A phenylalanine on one of the target's strands sits near the middle of this binding site, with hydrophobic helix faces and several acidic side chains around it. The target is a cyclic nucleotide-binding domain-containing protein from an Alphaproteobacteria bacterium, and the binder is a 68-residue minibinder that meets it with two helices. All structures and outcomes here are model predictions, plausible but untested by experiment.

Target sequence: MRADDEWNFRDFEDGEVIFNVGDPGDEAYVIRTGSVDIVIEKDGNQDVVETLAQGDFLGEMALVDEEPRSASAIARGTVSCAVFSKEEIDRSLENSDLLTYALVKLLTKRLRKATAS

Starting binder: SSASRAAAERQIRLLRRRHRITAKIARRAQRQLRRAGASEEEQREVAAPFQRQLRLYEKLIEWYERHR

The predicted pose of the binder on its target:
């Protein structure tokens, strides 16, 4: 695992698709700033099922169960995410639930930054 | 159609599995935080994203049930 302050970040513009329903997906995300709509579609209609915000995570289950994405994720406004690849997680997994540890470490770091400002 | 219904039912099964796994991860994370001495506030802040994910899976399941 990289040191906590060496996370990979990625920016998304308003309306940019982060991933689509059905994608195989090798990445998970924690929202650093901005909002993400979770969207599902049937018969040409799009429903926003939920909007995620700072501190929320998304896309993690494709790393765990290797099944396709169950919904699309679309940036609402400008978004910055910490990005976790499957390879990064696999390298860090020894005998533990890496996703749990990674999320706890990121949320703990976010809490310290919020209290310092 | 029966093909569309089968696809929806497969999604529901997957989402229910993901809900169960996410709930287990959330409980494990809380145990680890308590053993590490995290405050109640820190525990709640870590729990909030997991609770949102569990609710998201419930909403997706409900959507597929209505549209199968």
């Amino acid at each position: 695992m990289r040191a906590d302050d060496e996370w990979n970040f990625r920016d998304f513009e308003d309306g940019e698709v982060i991933f689509n329903v059905g994608d195989p997906g090798d990445e998970a995300y924690v929202i650093r700033t901005g909002s993400v709509d979770i969207v599902i579609e049937k018969d040409g209609n799009q429903d926003v099922v939920e909007t995620l915000a700072q501190g929320d995570f998304l896309g993690e289950m494709a790393l765990v169960d290797e099944e396709p994405r169950s919904a699309s994720a679309i940036a609402r406004g400008t978004v910055s995410c910490a990005v976790f690849s499957k390879e990064e997680i696999d390298r860090s997994l020894e005998n533990s639930d890496l996703l749990t540890y990674a999320l706890v470490k990121l949320l703990t770091k976010r809490l310290r930054k919020a209290t310092a400002s | 159609s029966s093909a569309s219904r089968a696809a929806a039912e497969r999604q529901i099964r997957l989402l229910r599995r993901r809900h169960r796994i996410t709930a287990k991860i959330a409980r494990r994370a809380q145990r680890q935080l308590r053993r590490a001495g995290a405050s109640e506030e820190e525990q709640r802040e870590v729990a909030a994203p997991f609770q949102r994910q569990l609710r998201l899976y419930e909403k997706l399941i409900e959507w597929y049930e209505r549209h199968r």

That phenylalanine is target Phe57. Every substitution below is in the binder, and each variant is compared with the current lead, initially the starting design.

Ile25→Met with Glu42→Leu is predicted to be advantageous. On helix 1, Ile25 grazes target Asp97 and Thr100, whereas Met25 brushes target Met61 and Leu99. On helix 2, position 42 trades a faint contact with target Leu111 for faint ones with Val104 and Thr108. Binder Gln32 also gains a hydrogen bond to target Asp97. A better hydrophobic match may help, though such light contacts explain little. Both substitutions are kept.

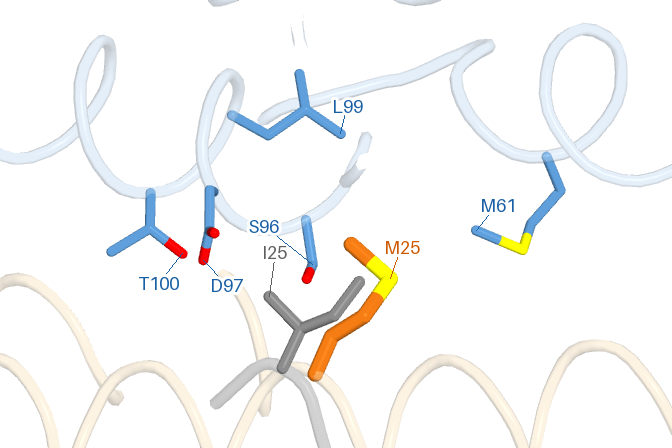
Ile25→Met near target Met61, Asp97, Leu99 and Thr100, with the old side chain gray, the new one orange and target residues blue. The close-ups each come from a single predicted structure, whose polar contacts are dashed; a bond that most other predictions lack is treated as absent in the text.

Gln32→Arg with Phe50→Tyr also has a positive predicted effect. Arg32, on helix 1, replaces the hydrogen bond to target Asp97 with salt bridges to Glu94 and Asp97, a natural match for this acidic patch. Tyr50, on helix 2, still packs against target Phe57 and Leu103, and its hydroxyl bonds to Thr100. Either could be responsible, and both join the current lead.

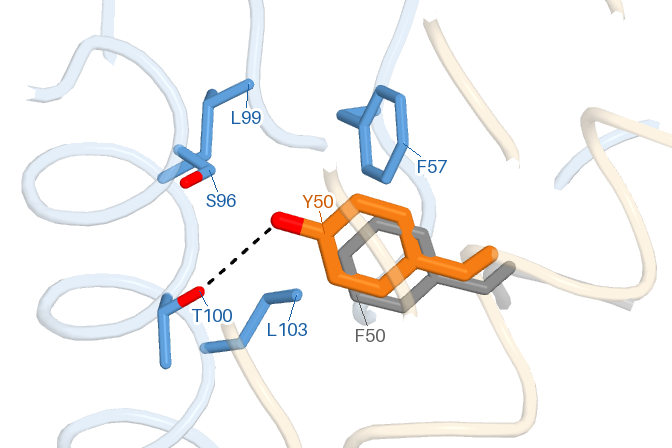
Phe50→Tyr beside target Phe57, Thr100 and Leu103.

Gln11→Asn with Arg28→Phe is predicted to be damaging. The shorter Asn11 loses a marginal contact with target Ser70. Arg28 lightly touches the target stretch from Leu93 to Ser96, while Phe28 packs on Ser96 and binder Met25 loses its contact there. Removing a positive charge near acidic residues may be the cost, but the pair cannot be separated.

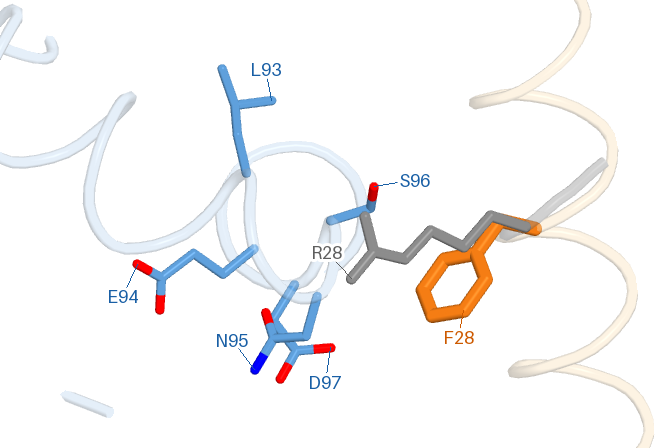
Arg28→Phe alongside target residues Leu93 to Asp97.

For Leu14→Phe with Arg18→Glu, the predicted effect is strongly negative, and the binder can no longer be placed reliably. In the current lead, Leu14 rests on target Glu67. Arg18 packs on target Met61, forms a salt bridge with Asp65, and hydrogen-bonds to Ser70 and the backbone of Glu67 and Pro68. Glutamate cannot supply those donors, and the larger ring at 14 may add crowding.

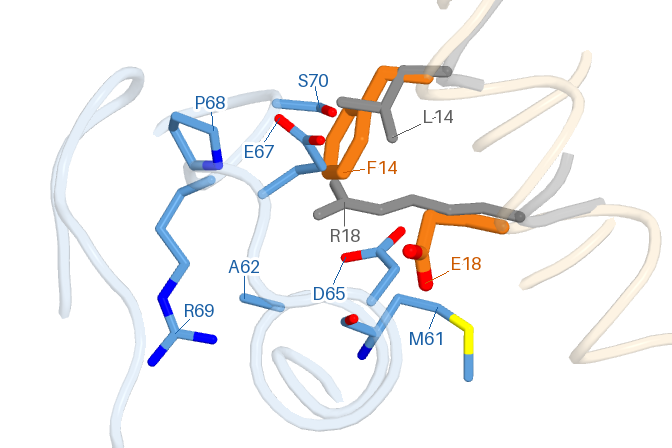
Arg18→Glu and Leu14→Phe, overlaid on the earlier design's pose, near target Met61, Asp65, Glu67 and Ser70.

Arg18→Glu with Gln53→Lys is predicted to be damaging, though less severely. Glu18 still touches target Met61, but loses the hydrogen bonds and brings its negative charge close to Asp65, which now pairs with binder Arg17. Lys53, on helix 2, keeps its packing on target Phe57, adds a bond to that residue's backbone and forms a salt bridge with Glu60. The charge reversal looks the likelier culprit.

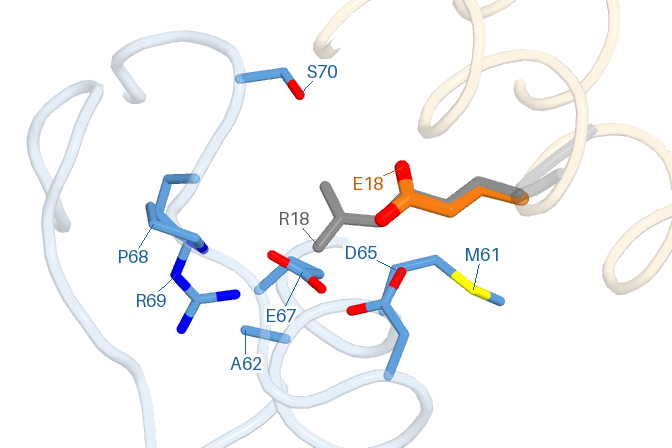
Arg18→Glu facing target Met61, Asp65, Glu67, Pro68 and Ser70.

The predicted effect of Glu9→Asn with Tyr64→His is positive. Position 9 has no lasting target contact in either form. Near the end of helix 2, Tyr64 hydrogen-bonds to the backbone of target Ser70, whereas His64 packs on Ile40. The smaller ring may fit this strand better, although binder Met25 and Pro49 each shed a contact. This becomes the current lead.

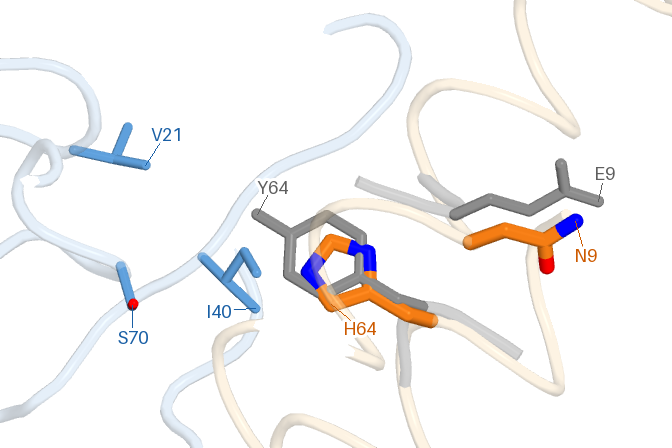
Tyr64→His and Glu9→Asn, with target Val21, Ile40 and Ser70 drawn.

Glu45→Gln with His67→Asn is predicted to be tolerated, leaving the current lead in place. Gln45 gives up the salt bridge to target Arg110 and only skims Leu107 and Leu111, where Glu45 packs. Asn67 loses the backbone hydrogen bond to target Lys42 and most of the packing. These helix 2 contacts appear dispensable.

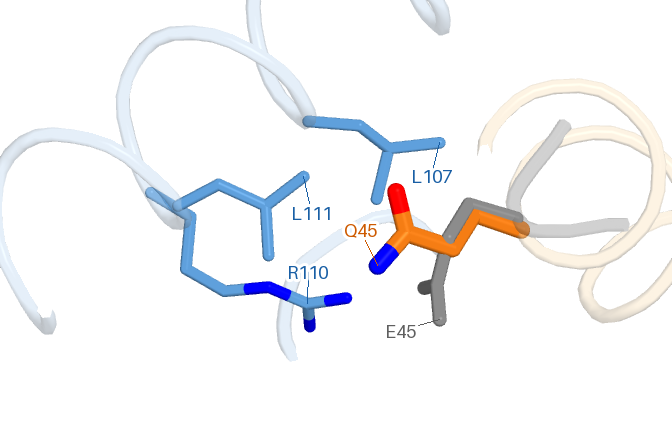
Glu45→Gln next to target Leu107, Arg110 and Leu111.

Leu14→Tyr with Lys59→Met is predicted to be severely damaging, with no dependable binding arrangement. It replaces the leucine against target Glu67 and removes the helix 2 lysine that lies on target Val49 and pairs with Glu50. Both aromatic substitutions at 14 accompany a lost pose, which suggests limited room, but neither comes alone.

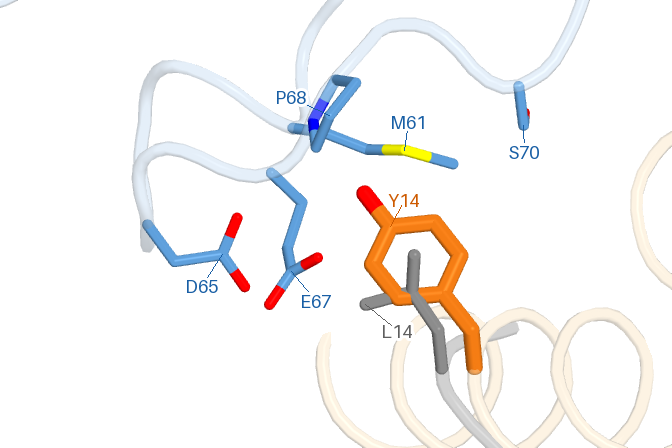
Leu14→Tyr near target Asp65, Glu67 and Pro68.

Gln30→Val with His67→Asn is predicted to be neutral and is not adopted. Position 30, on helix 1, stays clear of the target. This time Asn67 retains both the packing and the backbone bond to target Lys42, so those contacts do not seem to require histidine.

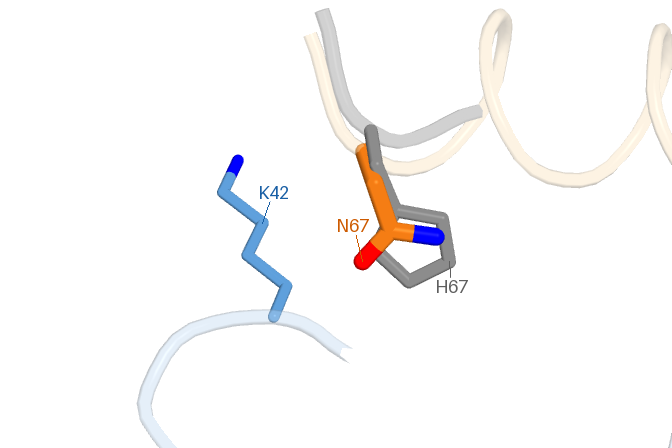
His67→Asn beside target Lys42.

Reverting with Asn9→Glu and Tyr50→Phe is predicted to be tolerated, and the current lead stands. Position 9 remains out of contact, while Phe50 packs on target Phe57 and Leu103 without the bond to Thr100. By inference, the earlier gains owe more to Arg32 and His64 than to their partner substitutions.

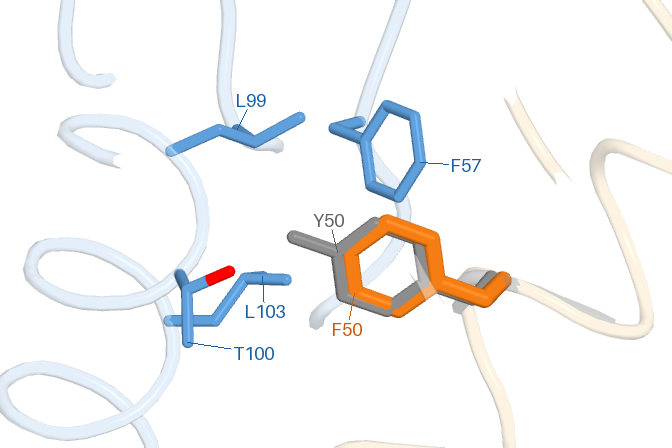
Tyr50→Phe among target Phe57, Leu99, Thr100 and Leu103.

Arg17→Gln with Pro49→Tyr has a large negative predicted effect. Gln17 loses a slight contact with target Asp65. Pro49, on helix 2, nestles against target Asp56, Phe57 and Leu103, and tyrosine keeps only the latter two. Binder Tyr50 and Gln53 both leave target Phe57, and binder Glu45 loses its salt bridge. The bulky ring probably pushes its neighbors off the surface.

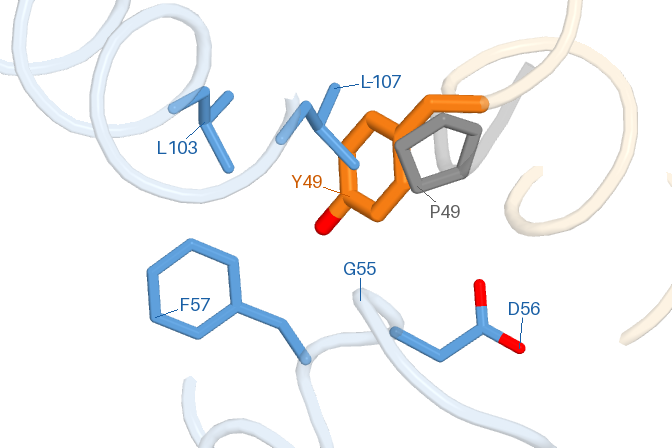
Pro49→Tyr against target Asp56, Phe57 and Leu103.

Glu41→Gln with Leu60→Arg is likewise predicted to be highly damaging. Binder Gln41 no longer packs on target Leu111. Arg60, on helix 2, still touches target Ile40 and Val49 and adds hydrogen bonds to Ser70, while binder Arg18 loses its bond to the backbone of target Glu67. Placing a charge on a hydrophobic patch and disturbing Arg18 could outweigh the new bonds.

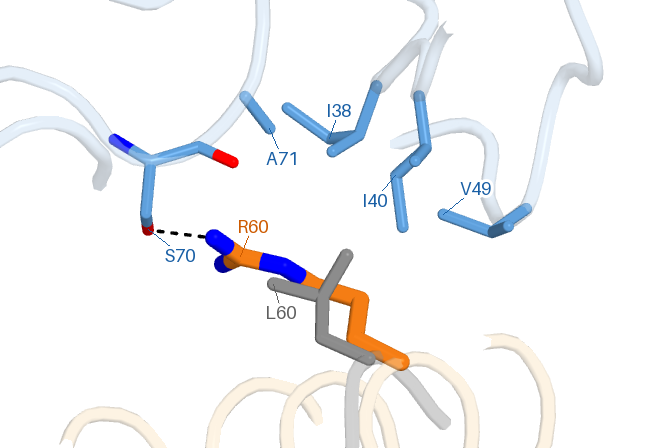
Leu60→Arg beside target Ile40, Val49 and Ser70.

With Tyr50→Met and His67→Asp, the predicted effect is again strongly negative. Met50 reaches target Phe57 but loses Leu103 and Thr100. Asp67 swaps the backbone bond to target Lys42 for a salt bridge. Since phenylalanine serves at 50 and asparagine at 67, the missing aromatic ring is a reasonable suspect, though the aspartate may contribute.

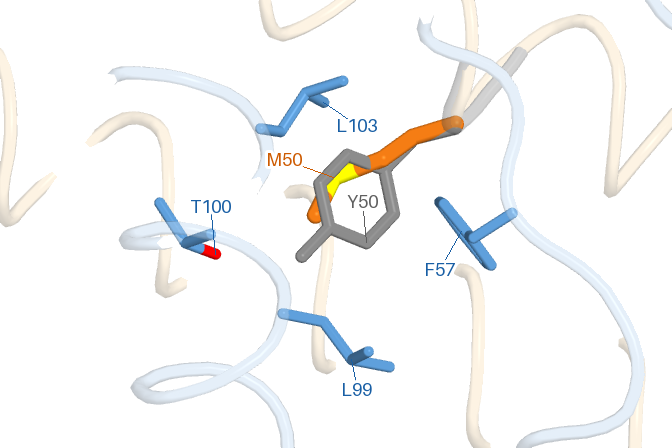
Tyr50→Met near target Phe57, Thr100 and Leu103.

Pro49→Ala with Gln53→Lys is predicted to be tolerated, without displacing the current lead. Ala49 only grazes target Gly55, Asp56 and Leu103, and binder Tyr50 slips off Leu103. Lys53 again engages target Glu60 and the Phe57 backbone, so gains and losses may cancel. The result also points to Glu18 as the problem in the earlier Lys53 variant.

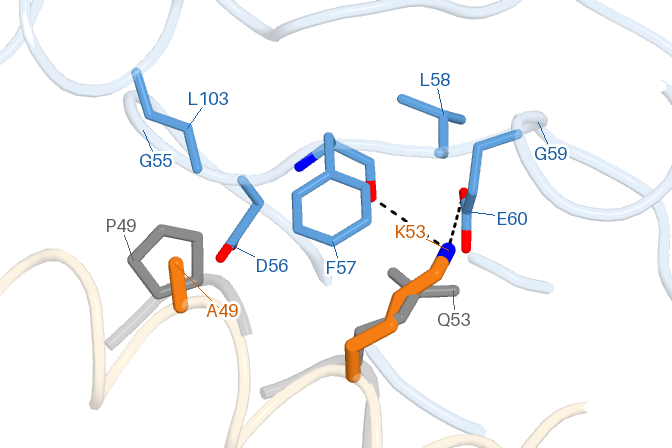
Gln53→Lys and Pro49→Ala around target Asp56, Phe57, Glu60 and Leu103.

Tyr57→Phe with His67→Asn makes little predicted difference and is not kept. On helix 2, the binder's new phenylalanine still packs on target Met61 but cannot hydrogen-bond to Glu60. Asn67 holds only the backbone bond to target Lys42. The hydroxyl at 57 appears optional.

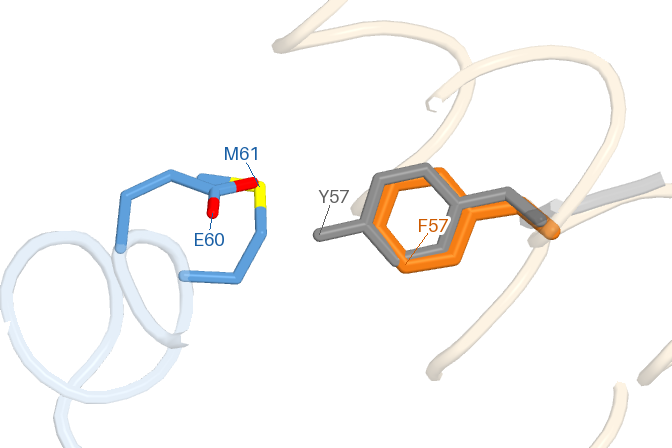
Tyr57→Phe next to target Glu60 and Met61.

Arg52→Trp with His64→Arg is predicted to be very damaging, leaving the binder's position uncertain. Tryptophan removes helix 2's salt bridge to target Asp56, and arginine puts a long, charged side chain where histidine packs on target Ile40. Either mismatch could be responsible.

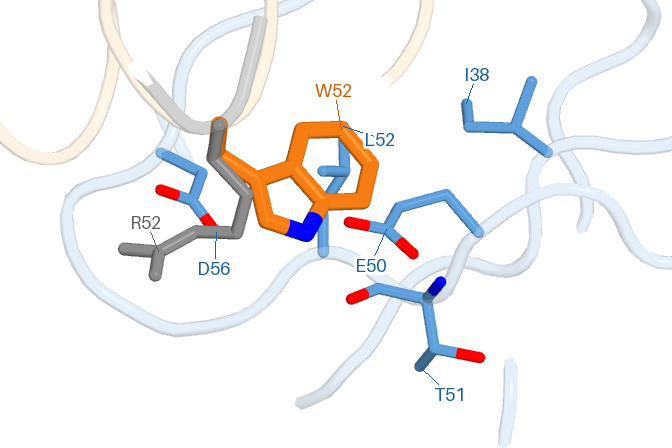
Arg52→Trp, overlaid on the earlier design's pose, near target Glu50, Leu52 and Asp56.

Ala6→Ser with Tyr50→Phe is predicted to be tolerated, so the current lead is unchanged. Position 6, early in helix 1, makes no stable contact. Phe50 again packs on target Phe57 and Leu103, supporting the idea that the ring matters more than the bond to Thr100.

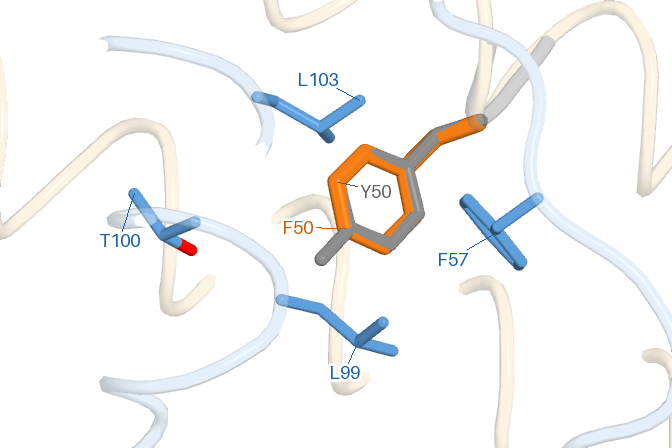
Tyr50→Phe beside target Phe57, Thr100 and Leu103.

The best design overall carries Glu9→Asn, Ile25→Met, Gln32→Arg, Glu42→Leu, Phe50→Tyr and Tyr64→His. It is predicted to be far better than the start, with a confidently modelled interface.

Final binder: SSASRAAANRQIRLLRRRHRITAKMARRAQRRLRRAGASEELQREVAAPYQRQLRLYEKLIEWHERHR

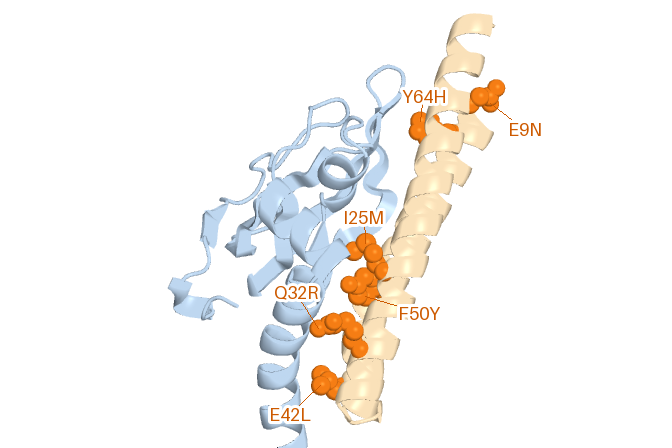
The final complex, with the target pale blue, the binder pale orange and side chains that differ from the start as orange spheres.

The predictions favor a binder that covers this target's hydrophobic patches closely and meets its acidic residues with positive charge. Target Phe57 and Leu103 suit a compact residue at binder position 49 and an aromatic ring at 50. Target Ile38, Ile40 and Val49 are covered by the binder's Leu56, Leu60, Trp63 and His64, and target Met61 by binder Ile21 and Tyr57, although 21, 56 and 63 are never varied.

Among the charged positions, the best case is for binder Arg18, which engages target Asp65 and the adjoining loop. Binder Arg28 and Arg32 near target Asp97, Arg52 at Asp56 and Lys59 at Glu50 follow the same pattern, with the caveat that every substitution comes in a pair.

The predictions argue against an acid at binder position 18, aromatic bulk at 14, 28, 49 or 52, arginine at 60 or 64, and methionine at 50. There is more freedom at 6, 9 and 30, in glutamine at 45 or asparagine at 67, and in the hydroxyls at 50 and 57.